Biochemist: The target is the co-chaperone DjlA N-terminal domain-containing protein from Sedimentibacter.

Target sequence: MHKEEKNNYLQAIMFIVSCDGVISGEEITALKNIAGHMGITMDKVNMLTEEVAEGKALKNILSRIKNRQTKLQLIYDLVSICHADGEYSEIERKSMERVTKLLKVEAEKLVEIEGIVNEHIEFNKKTKQVLEVSNEA

Starting minibinder: SSEEKFLELDRMMREGMRGRRMLRRNTAAALERGEDPEEVGRRAAEIQKGLDAYQKQVEAAMKKLDEEYAAAQ

The two are predicted to dock like this:
Amino acid sequence: MHKEEKNNYLQAIMFIVSCDGVISGEEITALKNIAGHMGITMDKVNMLTEEVAEGKALKNILSRIKNRQTKLQLIYDLVSICHADGEYSEIERKSMERVTKLLKVEAEKLVEIEGIVNEHIEFNKKTKQVLEVSNEA
Amino acid sequence: SSEEKFLELDRMMREGMRGRRMLRRNTAAALERGEDPEEVGRRAAEIQKGLDAYQKQVEAAMKKLDEEYAAAQ
């Protein structure tokens, strides 16, 4: 993945996770860890975050991502994040439809990705149940 | 301009997602604090109605922007 694609990939995640107006310390730490693995400096992370906060258009964030596998991975990560933060609501589904369209990925692929994410979540729940892992509320 | 309309849709989408996430987090926190579940549920249902109405506004804005973009092609 090219450096500019890495920047825009992070900004797409920032756009979605910062939508509640407050980024928790855990979310910021997770973003910084991801950026570190991508070889992106903390100064650059701060600059990228500021651009999103100042209203960088989602269209412009996503248009720079060209590689199809990268687009599909991003959609998967965003759907997964929406599920992890709670129920994947209809507004989040509509938001992902817009993301998918802006990435020029067919709508059928989003449906497939949503299905795989649901299966992964159900698999993890069953695994925890079988292994008697304590759930945290 | 169309750029302004794209930015406005971005804001609306994020606001809708924000509202839903805040409702969920605030409901969970209220129950954890030991507030009456029936009262918490009633408040959550009222807020949910507003979020559903806002979602329809977001969907309408998305449709309108798509129609304007197609007409400009």
């Amino acid at each position: 993945m090219h450096k500019e694609e890495k920047n825009n990939y992070l900004q797409a995640i920032m756009f979605i996770v910062s939508c509640d107006g407050v980024i928790s310390g855990e979310e910021i730490t997770a973003l910084k860890n991801i950026a570190g693995h991508m070889g992106i400096t903390m100064d650059k992370v701060n600059m990228l975050t500021e651009e999103v906060a100042e209203g960088k258009a989602l269209k412009n964030i996503l248009s720079r991502i060209k590689n199809r596998q990268t687009k599909l991975q991003l959609i998967y990560d965003l759907v997964s994040i929406c599920h992890a933060d709670g129920e994947y609501s209809e507004i989040e589904r509509k938001s992902m439809e817009r993301v998918t369209k802006l990435l020029k990925v067919e709508a059928e692929k989003l449906v497939e990705i949503e299905g795989i994410v649901n299966e992964h979540i159900e698999f993890n729940k069953k695994t925890k149940q079988v292994l008697e892992v304590s759930n945290e509320a | 301009s169309s750029e302004e309309k794209f930015l406005e849709l971005d804001r609306m989408m994020r606001e809708g997602m924000r509202g839903r996430r805040m409702l969920r987090r605030n409901t969970a926190a209220a129950l954890e604090r030991g507030e009456d579940p029936e009262e918490v549920g009633r408040r959550a249902a009222e807020i949910q109605k507003g979020l559903d109405a806002y979602q329809k506004q977001v969907e309408a804005a998305m449709k309108k922007l798509d129609e304007e973009y197609a007409a400009a092609q």

Every structure and outcome here is predicted, with no binding measurements involved.

What happens with methionine in place of the binder's Arg25, which forms salt bridges with target Glu27 and Asp85?

Structural biologist: The calculation strongly disfavors it. No reliable complex emerges, probably because a neutral side chain cannot pair with those carboxylates.

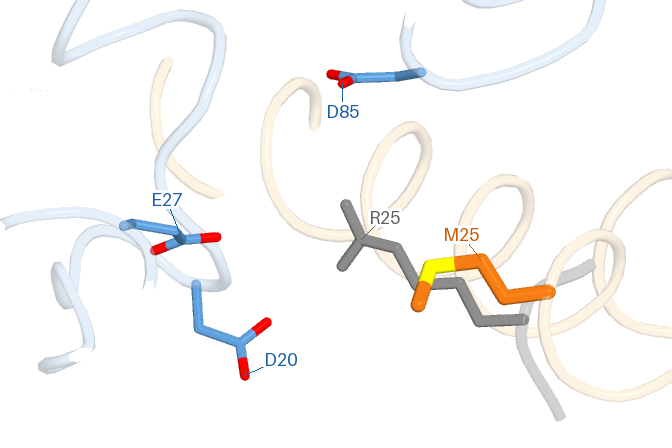
Methionine (orange) in place of binder Arg25 (gray), with target Asp20, Glu27 and Asp85 (blue). These views use one predicted model apiece and draw its polar contacts as dashes; a bond that most other predictions lack is treated as absent in the text.

Biochemist: And aspartate in place of Leu9, which rests against target Arg98, plus serine in place of Arg24, which pairs with target Asp85?

Structural biologist: That variant is heavily disfavored. The binder's placement becomes uncertain, and either lost packing or the lost salt bridge could be responsible.

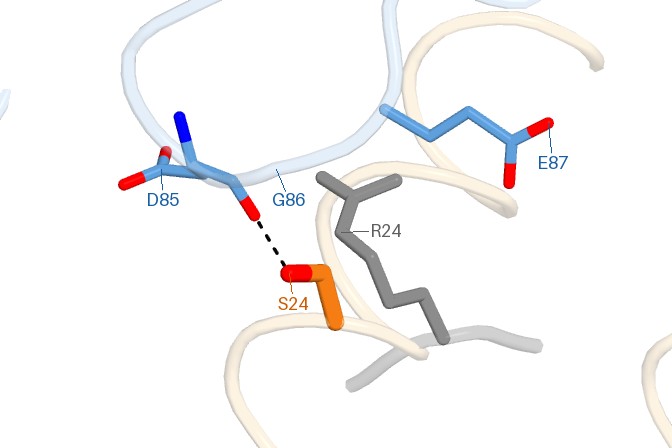
Serine in place of Arg24, with target Asp85, Gly86 and Glu87.

Biochemist: Binder Arg14 lies against target Phe15 and hydrogen-bonds to its backbone and to Ser18. What about leucine in its place?

Structural biologist: It is disfavored by a wide margin, with no dependable binding mode. Losing the hydrogen bonds may contribute, though leucine's particular shape could matter too.

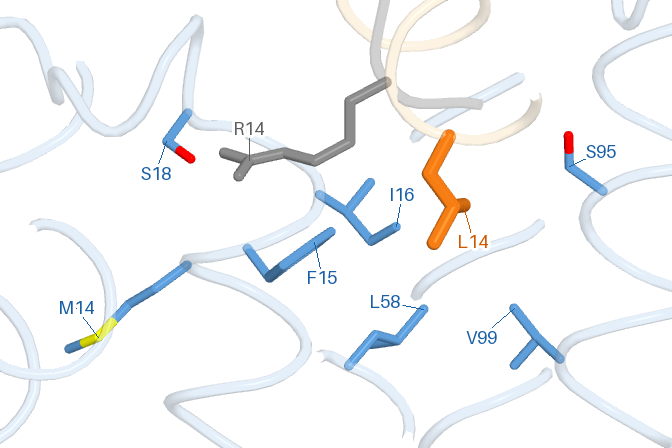
Leucine in place of Arg14, with target Phe15, Ile16 and Ser18.

Biochemist: How about glutamate in place of Arg25, the partner of target Glu27 and Asp85?

Structural biologist: The calculation sharply disfavors it and cannot place the binder with confidence. This acidic patch presumably wants a positive partner and repels a negative one.

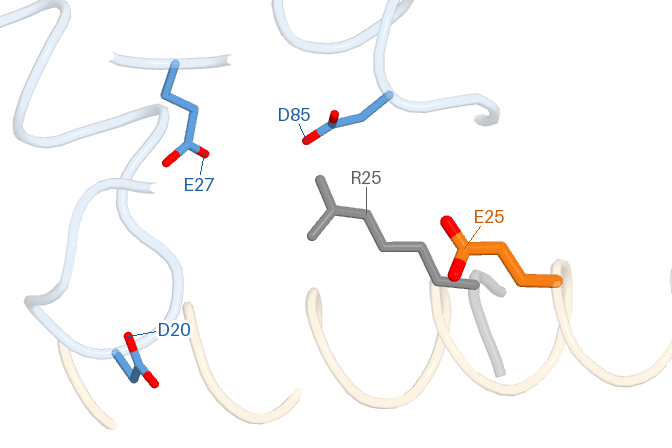
Glutamate in place of Arg25, with target Asp20, Glu27 and Asp85.

Biochemist: On the binder's second helix, Gln55 sits against target Glu90 and Ile91. What does lysine do in its place?

Structural biologist: It is strongly disfavored, leaving no trustworthy arrangement. Lysine might seem suited to Glu90, so the contacts don't explain this.

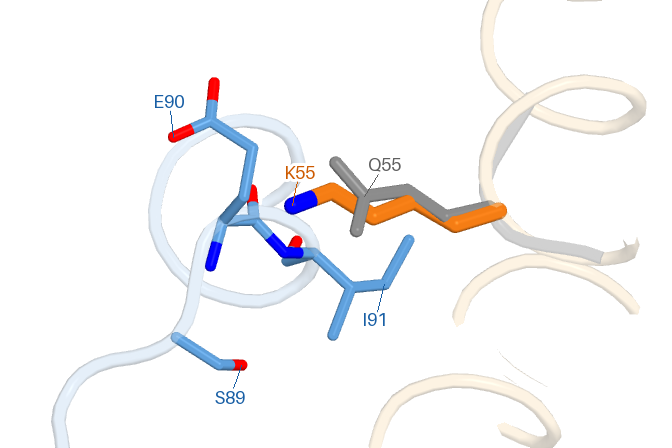
Lysine in place of Gln55, overlaid on the earlier pose, with target Glu90 and Ile91.

Biochemist: Binder Asp10 touches target Phe15, hydrogen-bonds to the Leu58 backbone and pairs with Arg98. What if phenylalanine takes its place?

Structural biologist: That is greatly disfavored, and the docking is unresolved. A bulky ring can make neither polar interaction, which likely accounts for it.

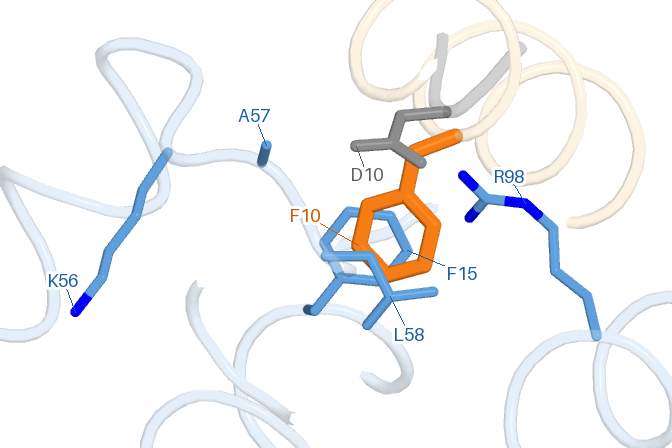
Phenylalanine in place of Asp10, overlaid on the earlier pose, with target Phe15, Leu58 and Arg98.

Biochemist: What about histidine in place of Phe6, which only grazes target Lys59 and Arg98?

Structural biologist: The calculation favors it, so this variant replaces the starting design as the incumbent. His6 settles against Lys59 and hydrogen-bonds with Arg98. A ring with polar nitrogens seems better suited to these neighbors than a hydrocarbon one.

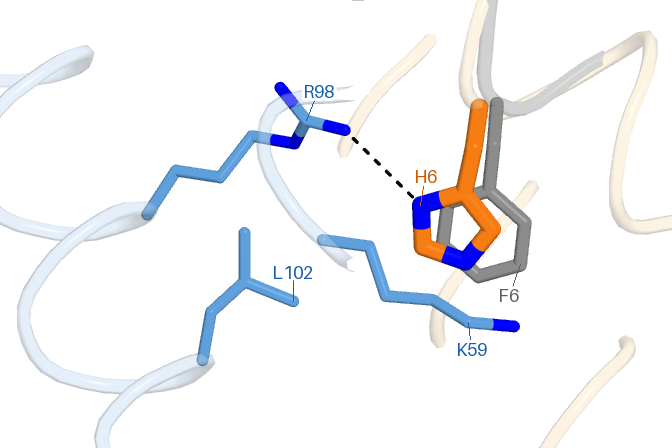
Histidine in place of Phe6, with target Lys59, Arg98 and Leu102.

Biochemist: And glutamate in place of Leu7, which leans on target Ala57?

Structural biologist: It is disfavored relative to the incumbent. Glu7 hardly reaches Ala57, and the lost nonpolar contact apparently outweighs a new hydrogen bond from binder Arg24 to the backbone of target Asp85.

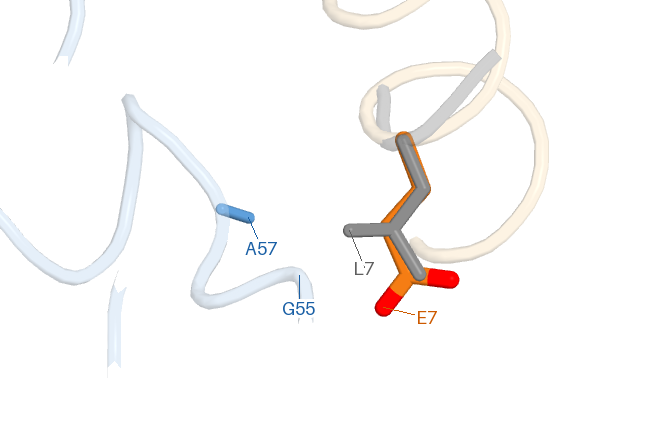
Glutamate in place of Leu7, with target Gly55 and Ala57.

Biochemist: Binder Arg14 now touches target Cys19 as well as Phe15 and Ser18. How does tyrosine fare in its place?

Structural biologist: The calculation heavily disfavors it. Tyr14 lies against Ser18 without arginine's hydrogen bonds or its packing with Phe15 and Cys19, although binder Met17 gains contact with target Ser95. The rigid ring probably fits this site poorly.

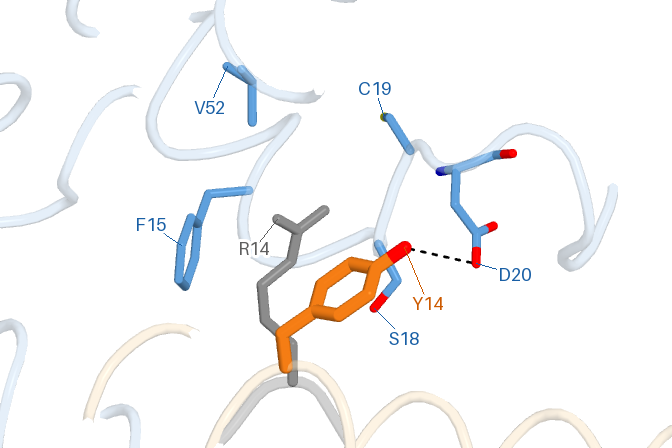
Tyrosine in place of Arg14, with target Phe15, Ser18 and Cys19.

Biochemist: What about methionine in place of Asp66, which touches target Lys101 and forms a salt bridge with it?

Structural biologist: That edit is strongly disfavored. No convincing complex remains, suggesting that the charge pair helps anchor the second helix.

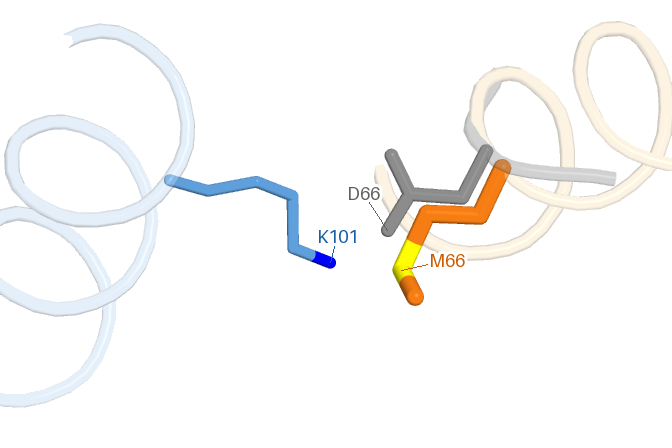
Methionine in place of Asp66, overlaid on the earlier pose, with target Lys101.

Biochemist: Take asparagine in place of Met13 together with tyrosine in place of Arg21. Met13 contacts target Ser95 and Arg98. Arg21 pairs with target Asp85 and Glu92, touches Cys19 and hydrogen-bonds to the Ile16 and Val17 backbones. What follows?

Structural biologist: The combination is sharply disfavored, with no clear placement. It probably sacrifices both packing and a polar network, but the effects cannot be separated.

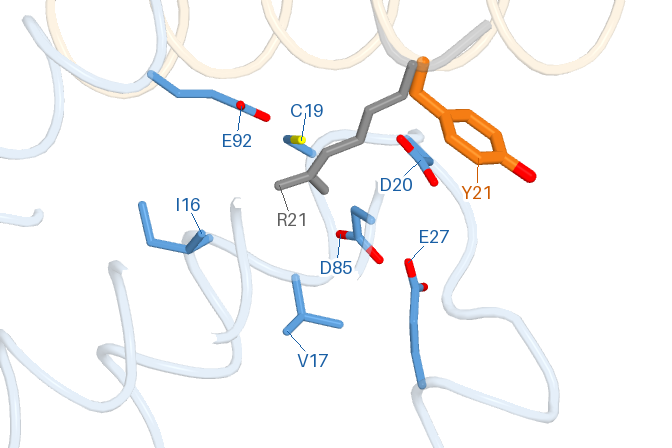
Tyrosine in place of Arg21, overlaid on the earlier pose, with target Ile16, Asp85 and Glu92.

Biochemist: And tyrosine in place of Gly16, which just brushes target Ile91?

Structural biologist: It is disfavored by a large margin. Tyr16 packs against Ile91, but binder Met17 loses its contacts with target Ile91 and Cys19. Binder His6 shifts its packing from target Lys59 to Arg98, and binder Arg24 gains a hydrogen bond to the target's Asp85 backbone. The added bulk may unseat the first helix.

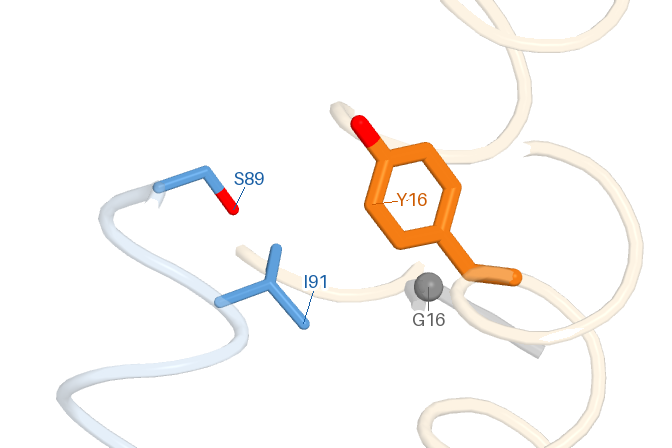
Tyrosine in place of Gly16, with target Ser89 and Ile91.

Biochemist: How about valine in place of Leu9, which rests against target Arg98?

Structural biologist: This one is favored by the calculation, and Val9 joins His6 in the incumbent. Valine contacts the same arginine, so the contacts don't reveal why.

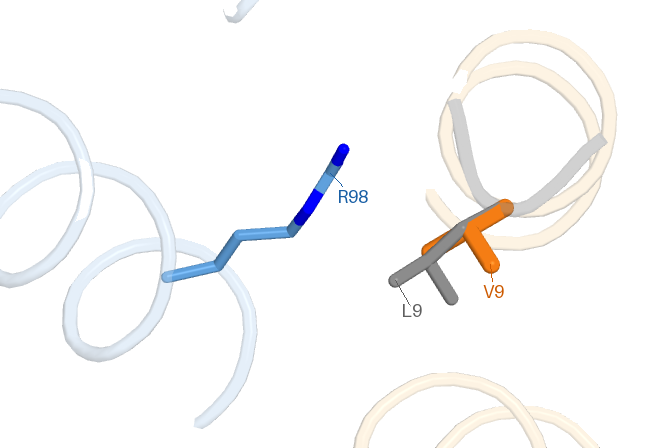
Valine in place of Leu9, with target Arg98.

Biochemist: What of methionine in place of Leu7, beside target Ala57, plus isoleucine in place of Met13, which lies against target Ser95 and Arg98?

Structural biologist: Together they are strongly disfavored. Met7 keeps the Ala57 contact, while Ile13 only skims target Ile91, Ser95 and Arg98. I suspect isoleucine's shorter reach, though neither edit is isolated.

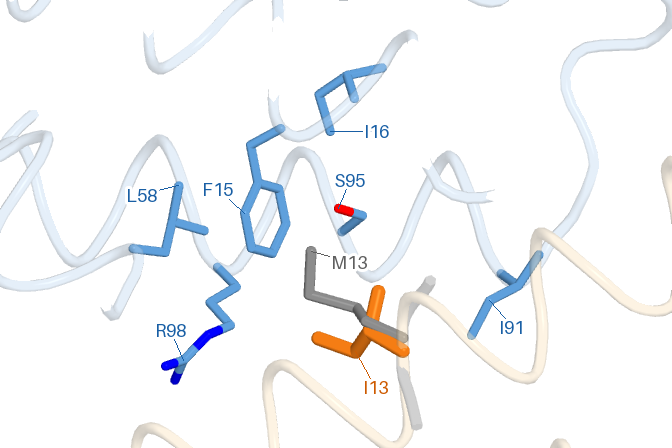
Isoleucine in place of Met13, with target Ile91, Ser95 and Arg98.

Biochemist: And phenylalanine in place of Leu7, at that contact with target Ala57?

Structural biologist: The calculation disfavors it. The ring meets target Gly55 instead, so leucine's shape probably suits the Ala57 surface better.

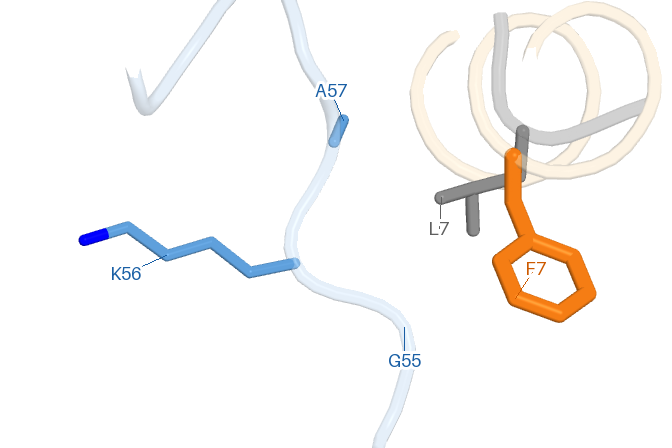
Phenylalanine in place of Leu7, with target Gly55, Lys56 and Ala57.

Biochemist: What does histidine do in place of Met13, against target Ser95 and Arg98?

Structural biologist: It is heavily disfavored, and the bound arrangement is uncertain. A polar ring likely cannot reproduce methionine's flexible, nonpolar packing.

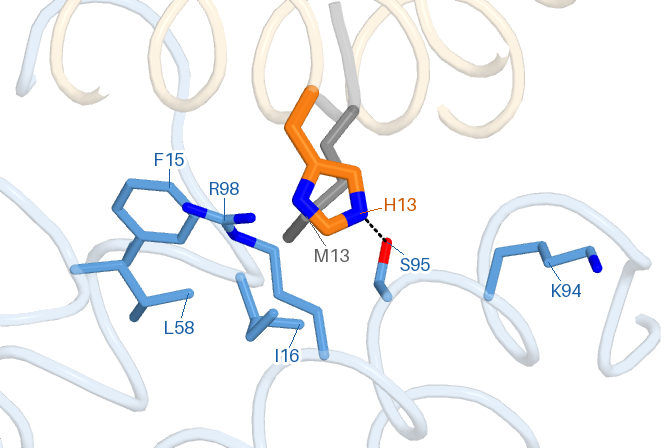
Histidine in place of Met13, with target Phe15, Ser95 and Arg98.

Biochemist: How about alanine in place of Arg20, which lies on target Ile91, plus glutamate in place of Tyr69, which has no lasting target contact?

Structural biologist: The calculation favors the pair, and both enter the incumbent. Ala20 only brushes target Ser89 and Ile91, while Glu69 forms a salt bridge with target Lys59. Binder Arg24 gains packing with target Glu87 and a salt bridge with Glu92, as binder Arg21 loses its bridge to target Asp85. The new charge pairs plausibly help, but neither edit can be credited alone.

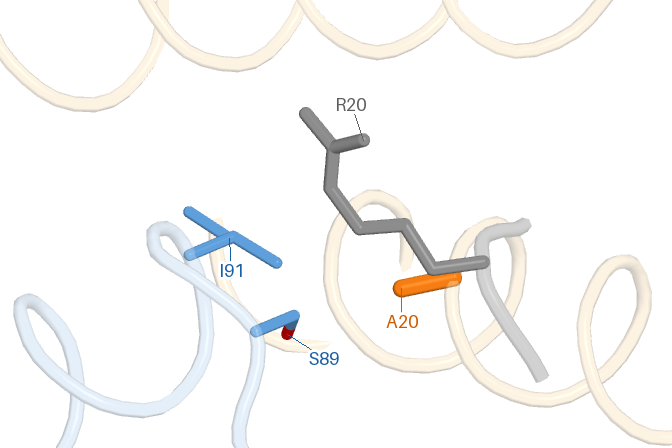
Alanine in place of Arg20, with target Ser89 and Ile91.

Biochemist: Consider isoleucine in place of Arg14 and phenylalanine in place of Glu59. Arg14 hydrogen-bonds to the target backbone at Phe15 and Ser18, and Glu59 touches target Lys94 near the like-charged Glu90. What happens?

Structural biologist: The variant is about level with the incumbent, which stays. Ile14 contacts target Phe15 and Cys19, and Phe59 covers target Glu90, Ile91 and Lys94. Binder Leu7 picks up target Gly55, while binder Gln55 loses target Glu90. New packing and relief of repulsion may offset the missing hydrogen bonds.

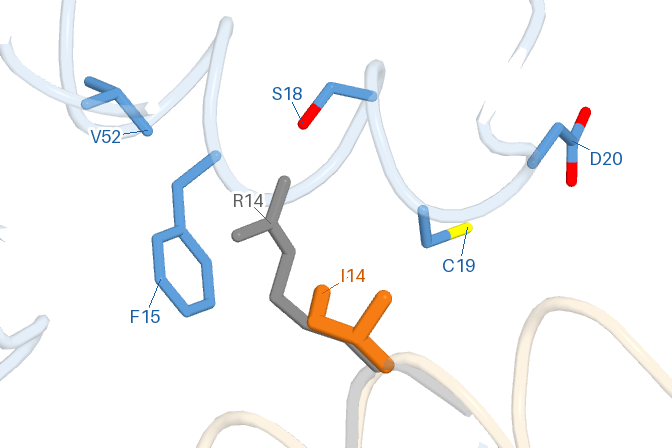
Isoleucine in place of Arg14, with target Phe15, Ser18 and Cys19.

Biochemist: And alanine in place of Met17, which nestles against target Cys19, Glu92 and Ser95?

Structural biologist: It is disfavored. Ala17 makes only glancing contact with target Cys19, Ile91 and Glu92, and binder Asp10 loses its packing with target Leu58. A methyl group is probably too small for the space.

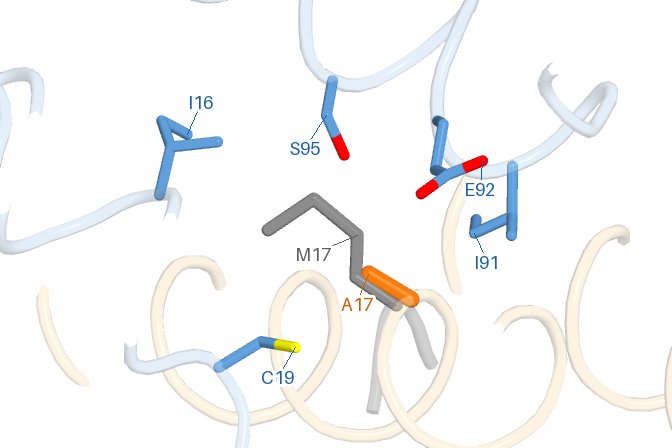
Alanine in place of Met17, with target Cys19, Glu92 and Ser95.

Biochemist: Which design comes out best overall?

Structural biologist: The incumbent carrying His6, Val9, Ala20 and Glu69, which the calculation strongly favors over the start. Its interface is confidently predicted.

Final sequence: SSEEKHLEVDRMMREGMRGARMLRRNTAAALERGEDPEEVGRRAAEIQKGLDAYQKQVEAAMKKLDEEEAAAQ

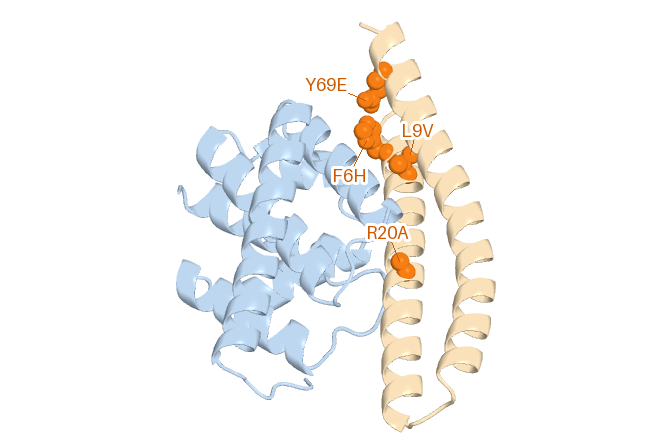
The final complex, with the target pale blue, the binder pale orange and side chains that differ from the start as orange spheres.

Biochemist: So what does this target want from a binder?

Structural biologist: The predictions favor complementary charges around closely fitted packing. Binder Arg21, Arg24 and Arg25 meet the target's acidic Glu27, Asp85 and Glu92. Binder Asp10, Asp66 and Glu69 pair with target Arg98, Lys101 and Lys59, respectively, and histidine at binder position 6 adds hydrogen bonding to Arg98.

For packing, they favor long, flexible methionines at binder positions 13 and 17, leucine at 7 and valine at 9. Binder Gln55 and Val58 rest on target Ile91. Arginine at 14 suits the target backbone around Phe15 and Ser18, although isoleucine is tolerated there alongside phenylalanine at 59.

They argue against neutralizing binder positions 10, 25 or 66, reversing the charge at 25, or shortening the methionines. Also disfavored are leucine or tyrosine at 14, tyrosine at 16, lysine at 55, and glutamate or phenylalanine at 7.